The target is a Spo0A C-terminal domain-containing protein from Eubacteriales. Its binding site is mostly helical and largely hydrophobic, with charged residues alongside, and the binder is a nanobody.

Target sequence: MRKIKFEEMMRAIGQREGISASEVEREIQLAIDLGFNNRDEKVKAEWAKIPFKGERPTPQEVIEYMCKKLR

Starting nanobody: QVQLVESGGGVVQAGGSLRLSCAASGSISRLRRLAWYRQAPGNVRRLVAAIYAVLGMTNYEDSVRGRFTISRDNAENTVSLQMNSLKPEDTAIYYCNVDPSFLGFGGEDSSWGQGTQVTVSS

Modelled complex:
Amino acid sequence: MRKIKFEEMMRAIGQREGISASEVEREIQLAIDLGFNNRDEKVKAEWAKIPFKGERPTPQEVIEYMCKKLR
Amino acid sequence: QVQLVESGGGVVQAGGSLRLSCAASGSISRLRRLAWYRQAPGNVRRLVAAIYAVLGMTNYEDSVRGRFTISRDNAENTVSLQMNSLKPEDTAIYYCNVDPSFLGFGGEDSSWGQGTQVTVSS
């Protein structure tokens, strides 16, 4: 997913939900962190399938994975 | 923690339709995965449909694709499952699910309803 398409998505969601694009991105990251740091081994195994750089998956990385997987 | 109540189950002839609804008693983040699962007698609970409404994305079990539609109503704080062209194989207890993680894999942190029975007779 191109970065500009991701940013447009965050703005569109924010307009629809009445919050800023950065608030949307932050809330998605919080929900990602909840799943990524889950102690349940089945949940951990699913999150391990998601490619990411750095210490944790970002919203853009997770959404890119979803677009490939759920088409 | 969210309390979930399913409704709309019942007995229907094959080929018929039913609409299930799930009402949430607490606030549901619009960024969370909402889903319907079902459990037939003697089987494990399996995903039927999931919606990531804020992203405009859905996922369906192959056997229901094209017949079932999951939808979310933010104003009513509900998630629904429209079930068309019902078959006896669709007979099961249907459960509403809200998962706090973004992708939602049905772990211990999920919230579940009590279930609603759907019975499809031939």

All structures and binding outcomes here come from prediction, not from experiment. Numbering runs sequentially along each chain rather than following an antibody scheme. Each design is compared with the working design, the best so far, and mutations always refer to the nanobody.

Initially, CDR1 (around position 30) meets target Glu17, Glu27 and Ile28. CDR2 (the 50s) stretches from target Ile13 to Leu70, while CDR3 (the 100s) covers a nonpolar patch including target Ile32, Trp47 and Met66.

## Design 1: early CDR3

Pro100→Thr with Ser101→Gly reduces predicted binding. Both original residues rest against target Leu34. Losing proline's ring and gaining a glycine may loosen the loop, though the variant has no reliable pose to confirm this.

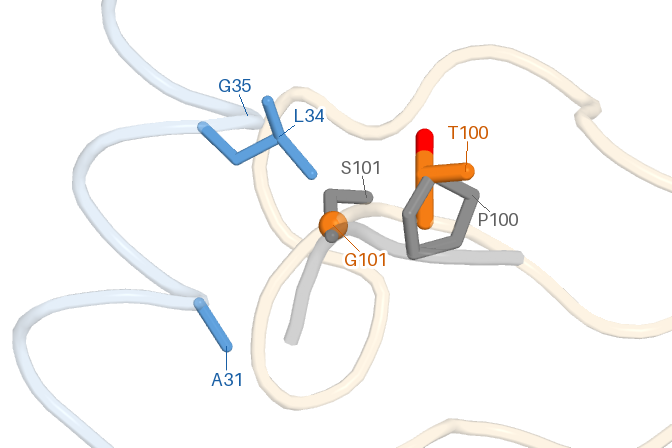
Pro100→Thr and Ser101→Gly overlaid on the earlier pose near target Leu34, with old side chains gray, new ones orange and target residues blue. Here and below, any dashes link polar atoms that lie close in one sampled model; the discussion ignores those that don't recur across predictions.

## Design 2: positions 59 and 103

Asn59→Arg and Leu103→Phe together rank lower. Asn59 touches target Leu70, and Leu103 fits against target Trp47, Val62 and Met66. Both replacements are bulkier, but the uncertain placement leaves crowding a guess.

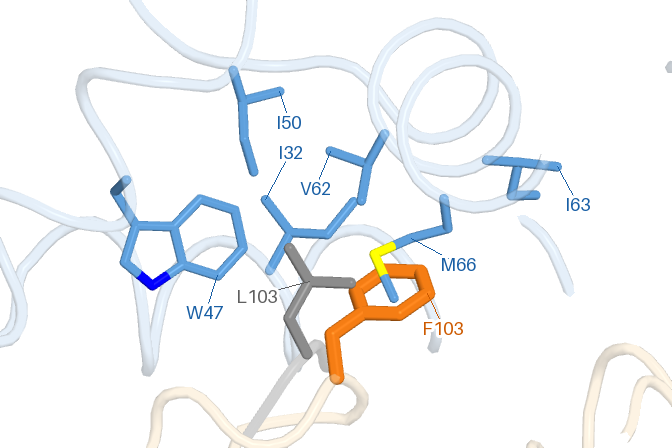
Leu103→Phe near target Trp47, Val62 and Met66.

## Design 3: all three loops

The combination Arg30→Lys, Val54→Arg, Leu55→Met and Ser101→Met is computed to be unfavorable. It alters side chains that meet target Glu17, Ile13, Ile63 and Leu34. No trustworthy complex emerges, and no single mutation can be blamed.

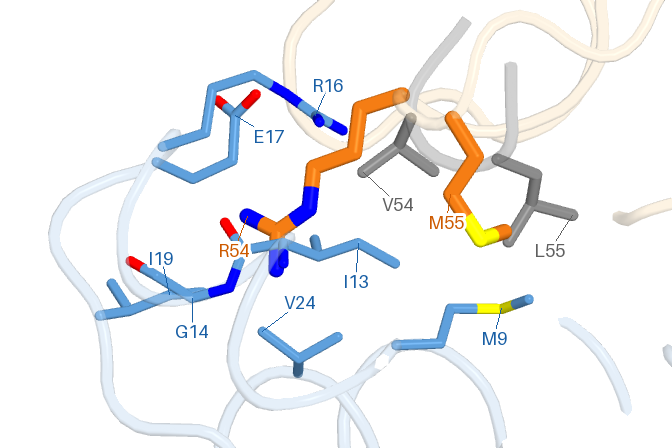
Val54→Arg and Leu55→Met overlaid on the earlier pose near target Ile13, Arg16 and Glu17.

## Design 4: position 54 and CDR3

With Val54→Arg, Phe102→Met, Phe105→Leu and Asp109→Ser, predicted binding is essentially unchanged. Arg54 forms salt bridges with target Glu17 and Glu27, while the nanobody's Arg30 loses Glu17. Met102 keeps the backbone hydrogen bond to target Ala31 but loses Val62 and Ile63. Leu105 gives up target Val43, and Ser109 target Asn38. Gains and losses may cancel, and the starting nanobody remains the working design.

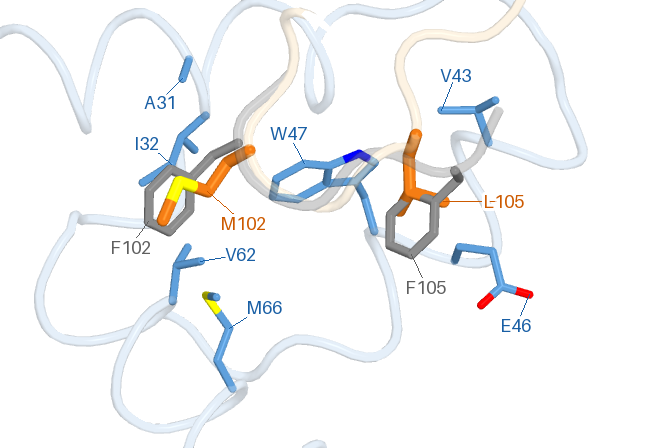
Phe102→Met and Phe105→Leu near target Ala31, Trp47 and Met66.

## Design 5: two CDR2 positions

Tyr52→Phe plus Met57→Leu is expected to hurt. Both original residues lie on target Met66 and Leu70. Removing a hydroxyl and branching a flexible chain look like mild changes, yet the pose becomes uncertain for reasons the contacts do not reveal.

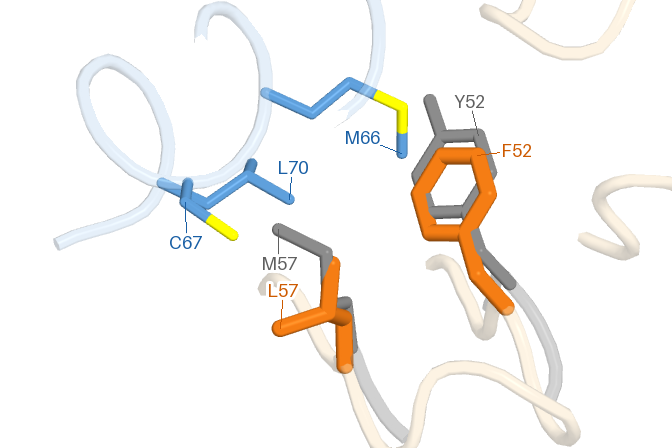
Tyr52→Phe and Met57→Leu near target Met66, Cys67 and Leu70.

## Design 6: CDR2 and CDR3

A design carrying Tyr52→Phe, Val54→Leu, Ser101→Phe and Asp109→Thr ranks lower, with no dependable pose. Larger side chains replace those beside target Ile13 and Leu34, and the carboxylate near target Asn38 disappears. Added hydrophobic bulk alone is apparently not enough.

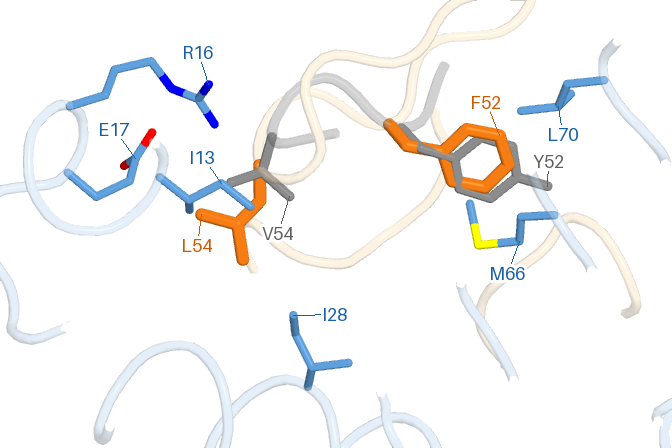
Tyr52→Phe and Val54→Leu near target Ile13, Met66 and Leu70.

## Design 7: aromatics and charges

Predicted binding falls with Tyr52→Phe, Pro100→Lys, Phe102→Asp and Phe105→Trp. Phe102 sits among target Ile28, Ile32, Val62 and Met66, where an aspartate would have to shed water without a compensating charge. That is a plausible cause, though the pose is unresolved.

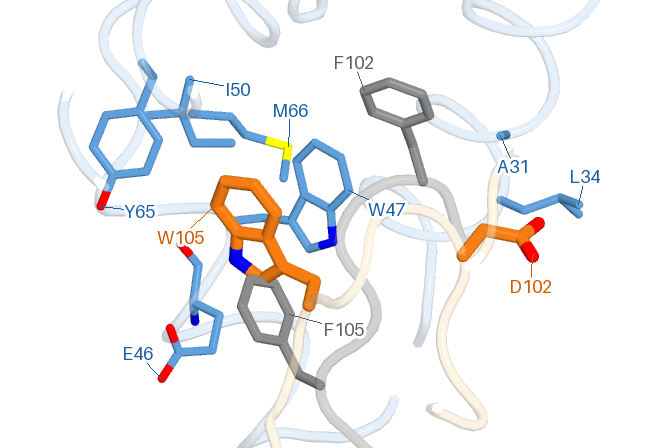
Phe102→Asp and Phe105→Trp near target Ala31, Trp47 and Met66.

## Design 8: moving a proline

Val54→Met, Pro100→Phe, Ser101→Pro and Leu103→Tyr are jointly computed to be unfavorable, and the nanobody cannot be placed reliably. Shifting the proline could reshape CDR3 beside target Leu34, while tyrosine brings a hydroxyl to leucine's nonpolar surroundings.

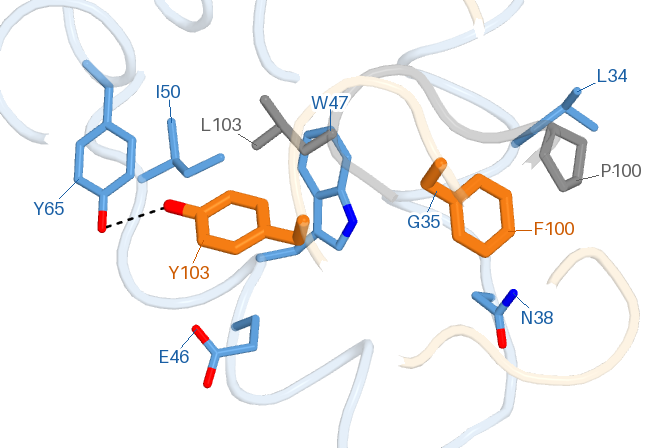
Pro100→Phe and Leu103→Tyr near target Leu34, Trp47 and Ile50.

## Design 9: redistributing bulk

Leu31→Tyr, Val54→Ala, Ser101→Arg and Phe102→Leu lower the ranking. Side chains shrink beside target Ile13 and Ile32 and grow beside target Ile28 and Leu34. Without a credible pose, their effects cannot be separated.

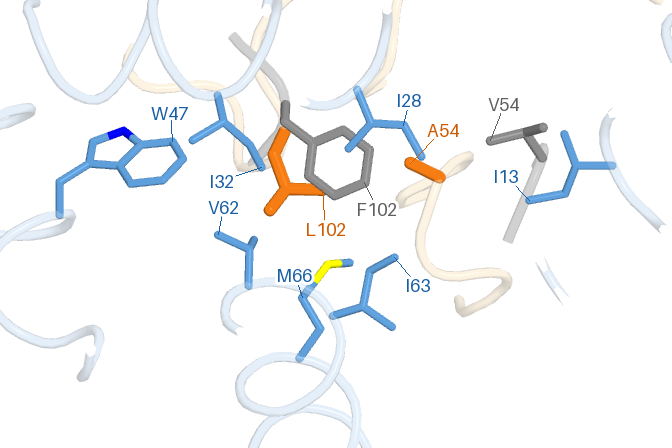
Val54→Ala and Phe102→Leu overlaid on the earlier pose near target Ile13, Ile32 and Met66.

## Design 10: positions 30 and 105

Pairing Arg30→His with Phe105→Leu reduces predicted binding and leaves the placement unclear. Histidine is shorter and mostly neutral, probably a poorer partner for target Glu17. Leucine offers less surface to target Val43, Glu46 and Trp47, although design 4 accommodated it.

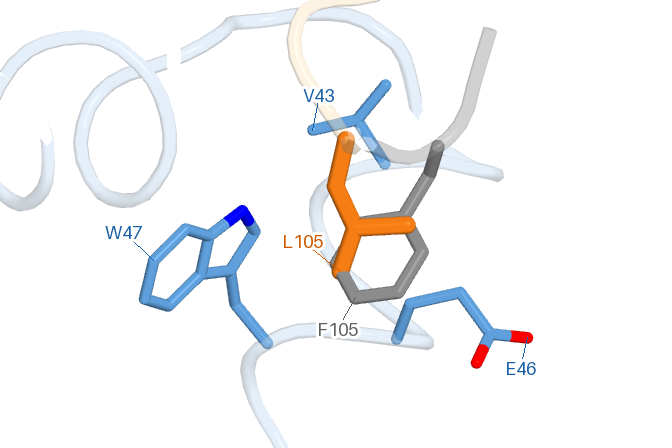
Phe105→Leu near target Val43, Glu46 and Trp47.

## Design 11: serines and ring swaps

Arg30→Ser, Leu55→Phe, Phe105→Leu and Asp109→Ser are expected to hurt as a set. The positive charge near target Glu17 goes, and a ring replaces the leucine against target Ile63 and Met66. Either could matter, but no convincing pose is available to check.

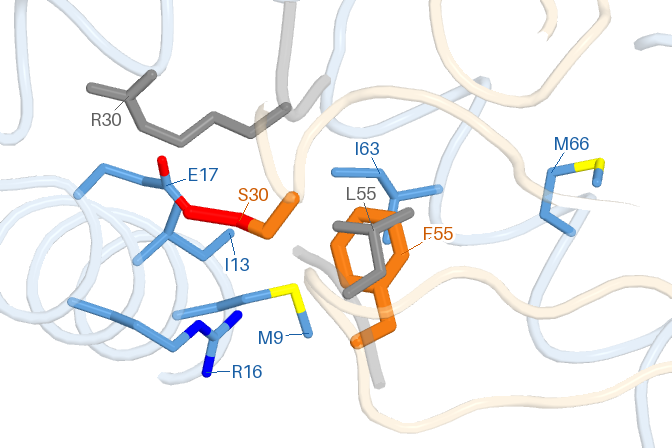
Arg30→Ser and Leu55→Phe near target Glu17, Ile63 and Met66.

## Design 12: replacing aromatics

The variant with Ser29→Gly, Tyr52→Arg, Phe102→Gln and Phe105→Met ranks lower. Ser29 has no steady contact, but the three rings all cover hydrophobic target surface. Polar replacements at 52 and 102 probably suit it poorly, though the new geometry is uncertain.

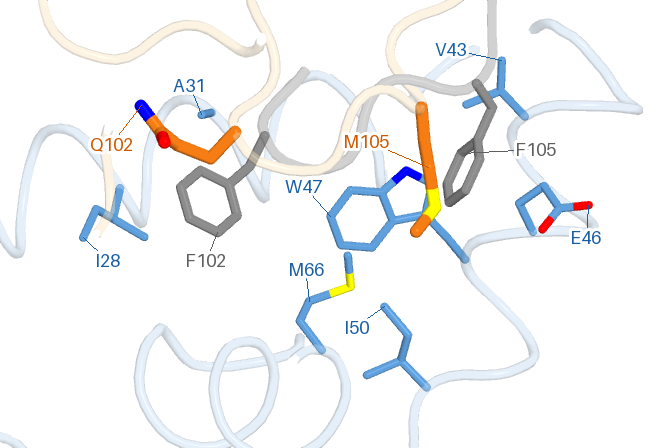
Phe102→Gln and Phe105→Met near target Ile28, Trp47 and Met66.

## Design 13: positions 100 and 103

Predicted binding is reduced by Pro100→Gln with Leu103→Tyr, and no pose is well supported. As in design 8, polar or bulky groups replace compact nonpolar ones against target Leu34 and Trp47. Both positions change again, so their contributions stay entangled.

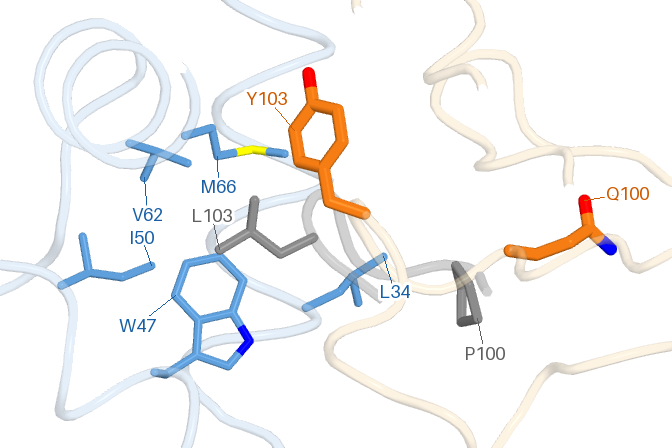
Pro100→Gln and Leu103→Tyr near target Leu34, Trp47 and Val62.

## Design 14: four nonpolar positions

Leu31→Asn, Val54→Ile, Phe102→Leu and Leu103→His are computed to be unfavorable. Polar groups replace the leucines touching target Ile28 and Trp47, which may weaken hydrophobic packing. The modelled complex is too doubtful to say more.

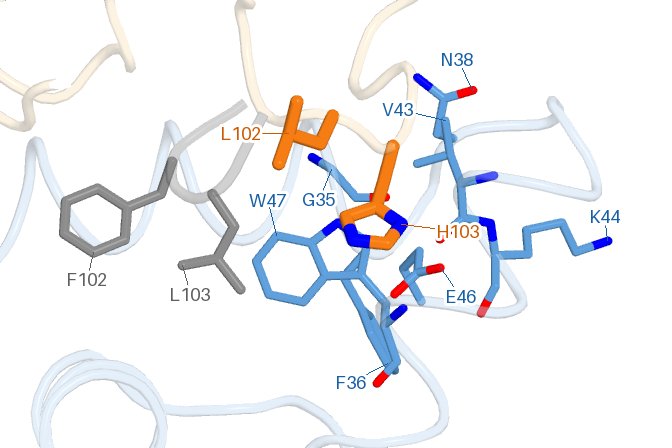
Phe102→Leu and Leu103→His overlaid on the earlier pose near target Val43, Glu46 and Trp47.

## Design 15: positions 52, 53, 102 and 109

With Tyr52→Trp, Ala53→Ser, Phe102→Leu and Asp109→Gln, predicted binding is greatly improved. Trp52 lies against target Met66. Leu102 touches less of the target than phenylalanine did, but retains Ile32, Met66 and the backbone hydrogen bond to Ala31. Gln109 only grazes target Leu34 and Asn38, yet removes a negative charge near target Asp40, which may ease repulsion. Ser53 makes no steady contact. Nearby, the nanobody's Val54 shifts from target Ile13 to Glu17, and Leu55 from target Ile63 to Met9.

The contacts alone do not explain so large a gain, and Leu102 also appeared in two lower-ranking designs, so credit belongs to the combination. All four mutations enter the working design.

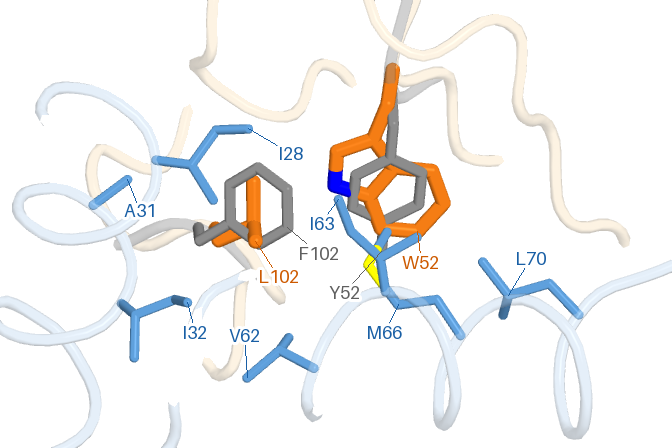
Tyr52→Trp and Phe102→Leu near target Ala31, Ile32 and Met66.

## Design 16: proline and branched side chains

Leu31→Pro, Thr58→Ile, Leu102→Ile and Phe105→Met rank far lower. Pro31 and Met105 keep their predecessors' partners, and Ile58 makes no steady contact. Ile102, however, loses target Met66 and the hydrogen bond to Ala31, perhaps because branching next to the backbone repositions the loop. The nanobody's Arg30 also loses its salt bridge to target Glu17, although its Arg72 gains one.

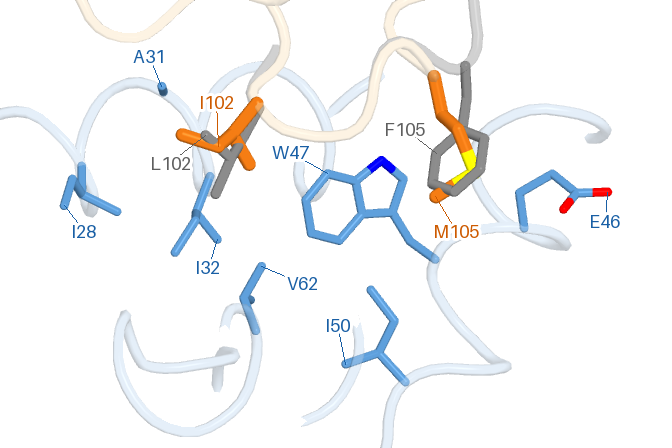
Leu102→Ile and Phe105→Met near target Ala31, Ile32 and Trp47.

## Design 17: positions 31, 55, 102 and 109

Predicted binding drops sharply with Leu31→Ile, Leu55→Ala, Leu102→Tyr and Gln109→Arg, and the pose is no longer dependable. Alanine probably cannot reach target Met9, and tyrosine may bury an unpaired hydroxyl near target Ile32.

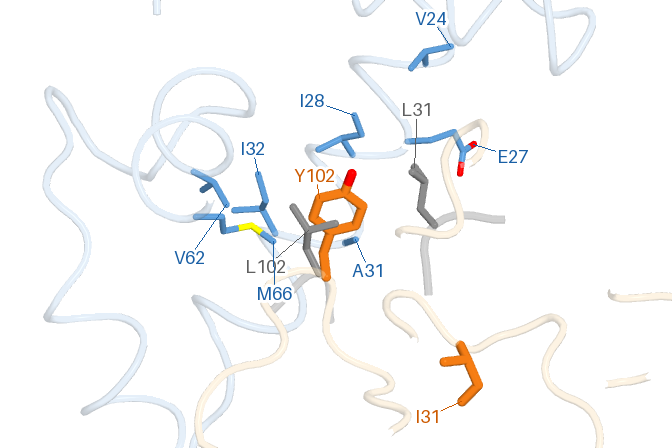
Leu31→Ile and Leu102→Tyr near target Ile28, Ile32 and Met66.

## Design 18: positions 31 and 53

Leu31→Phe with Ser53→Ala is expected to help. Phe31 meets the same target residues as leucine, Glu27 and Ile28, and its broader ring may cover them better. Position 53 returns to alanine, still without steady contact, though an indirect effect is possible. Both mutations are carried into the working design.

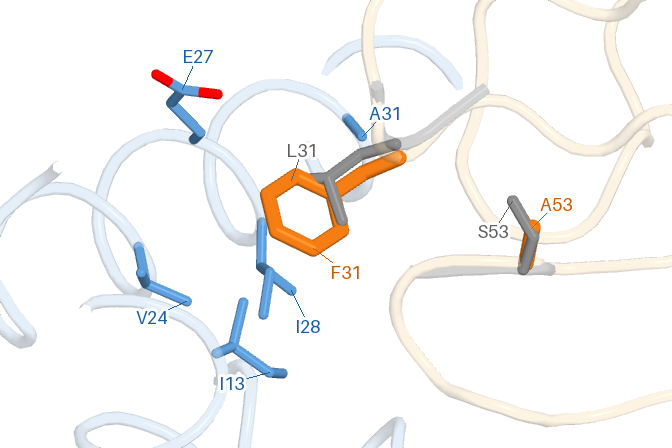
Leu31→Phe and Ser53→Ala near target Val24, Glu27 and Ile28.

## Design 19: neighbors in CDR1

Arg30→Pro and Phe31→Ile are computed to be unfavorable. Pro30 still touches target Glu17 but cannot form arginine's salt bridges with Glu17 and Glu27, a likely cost. Ile31 keeps the same partners with a smaller side chain, and the nanobody's Leu55 loses target Met9.

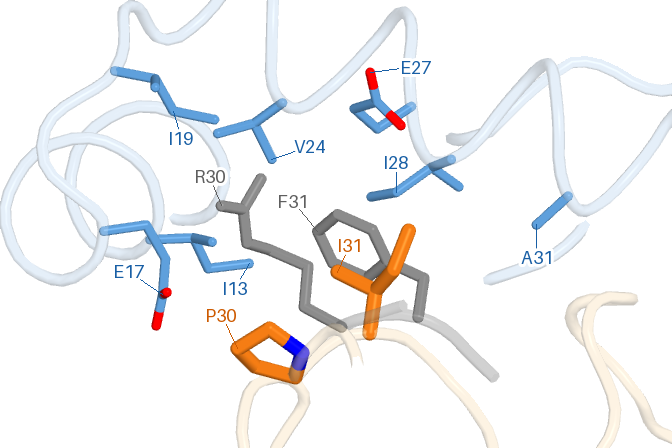
Arg30→Pro and Phe31→Ile near target Glu17, Glu27 and Ile28.

## What the target wants

Design 18 is the best overall. It carries Leu31→Phe, Tyr52→Trp, Phe102→Leu and Asp109→Gln and ranks far above the start, with moderate confidence in its predicted interface.

Final nanobody: QVQLVESGGGVVQAGGSLRLSCAASGSISRFRRLAWYRQAPGNVRRLVAAIWAVLGMTNYEDSVRGRFTISRDNAENTVSLQMNSLKPEDTAIYYCNVDPSLLGFGGEQSSWGQGTQVTVSS

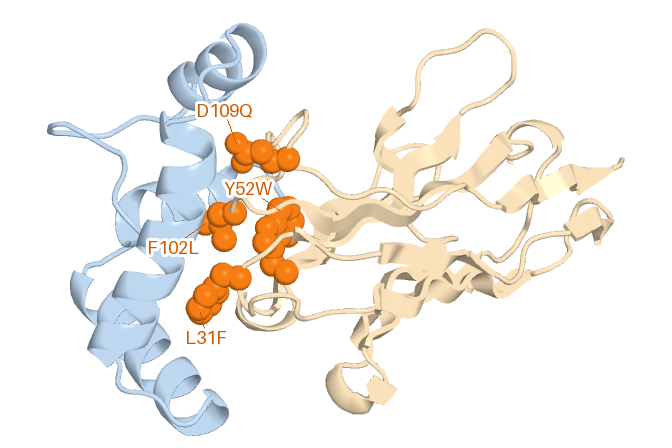
The final complex, with the target pale blue, the nanobody pale orange and side chains that differ from the start as orange spheres.

In CDR1, the predictions favor Arg30 pairing with target Glu17 and Glu27, beside a phenylalanine at 31 on target Ile28. In CDR2, they favor tryptophan at 52 over target Met66 and Leu70, supported by nonpolar Leu55 and Met57, with the backbone of Val54 bonding to target Arg16.

In CDR3, the favored arrangement has Leu102 against target Ile32, Val62 and Met66, with its backbone hydrogen bond to Ala31 intact. Leu103 and Phe105 cover target Trp47, and neutral glutamine occupies 109.

Because mutations always came in groups, these preferences remain inferences. The predictions disfavor designs that replace Arg30 or Pro100, put polar groups at 102 or 103, or place isoleucine at 102. Overall, they favor well-fitted nonpolar side chains on the hydrophobic patch, with a positive charge at its acidic edge.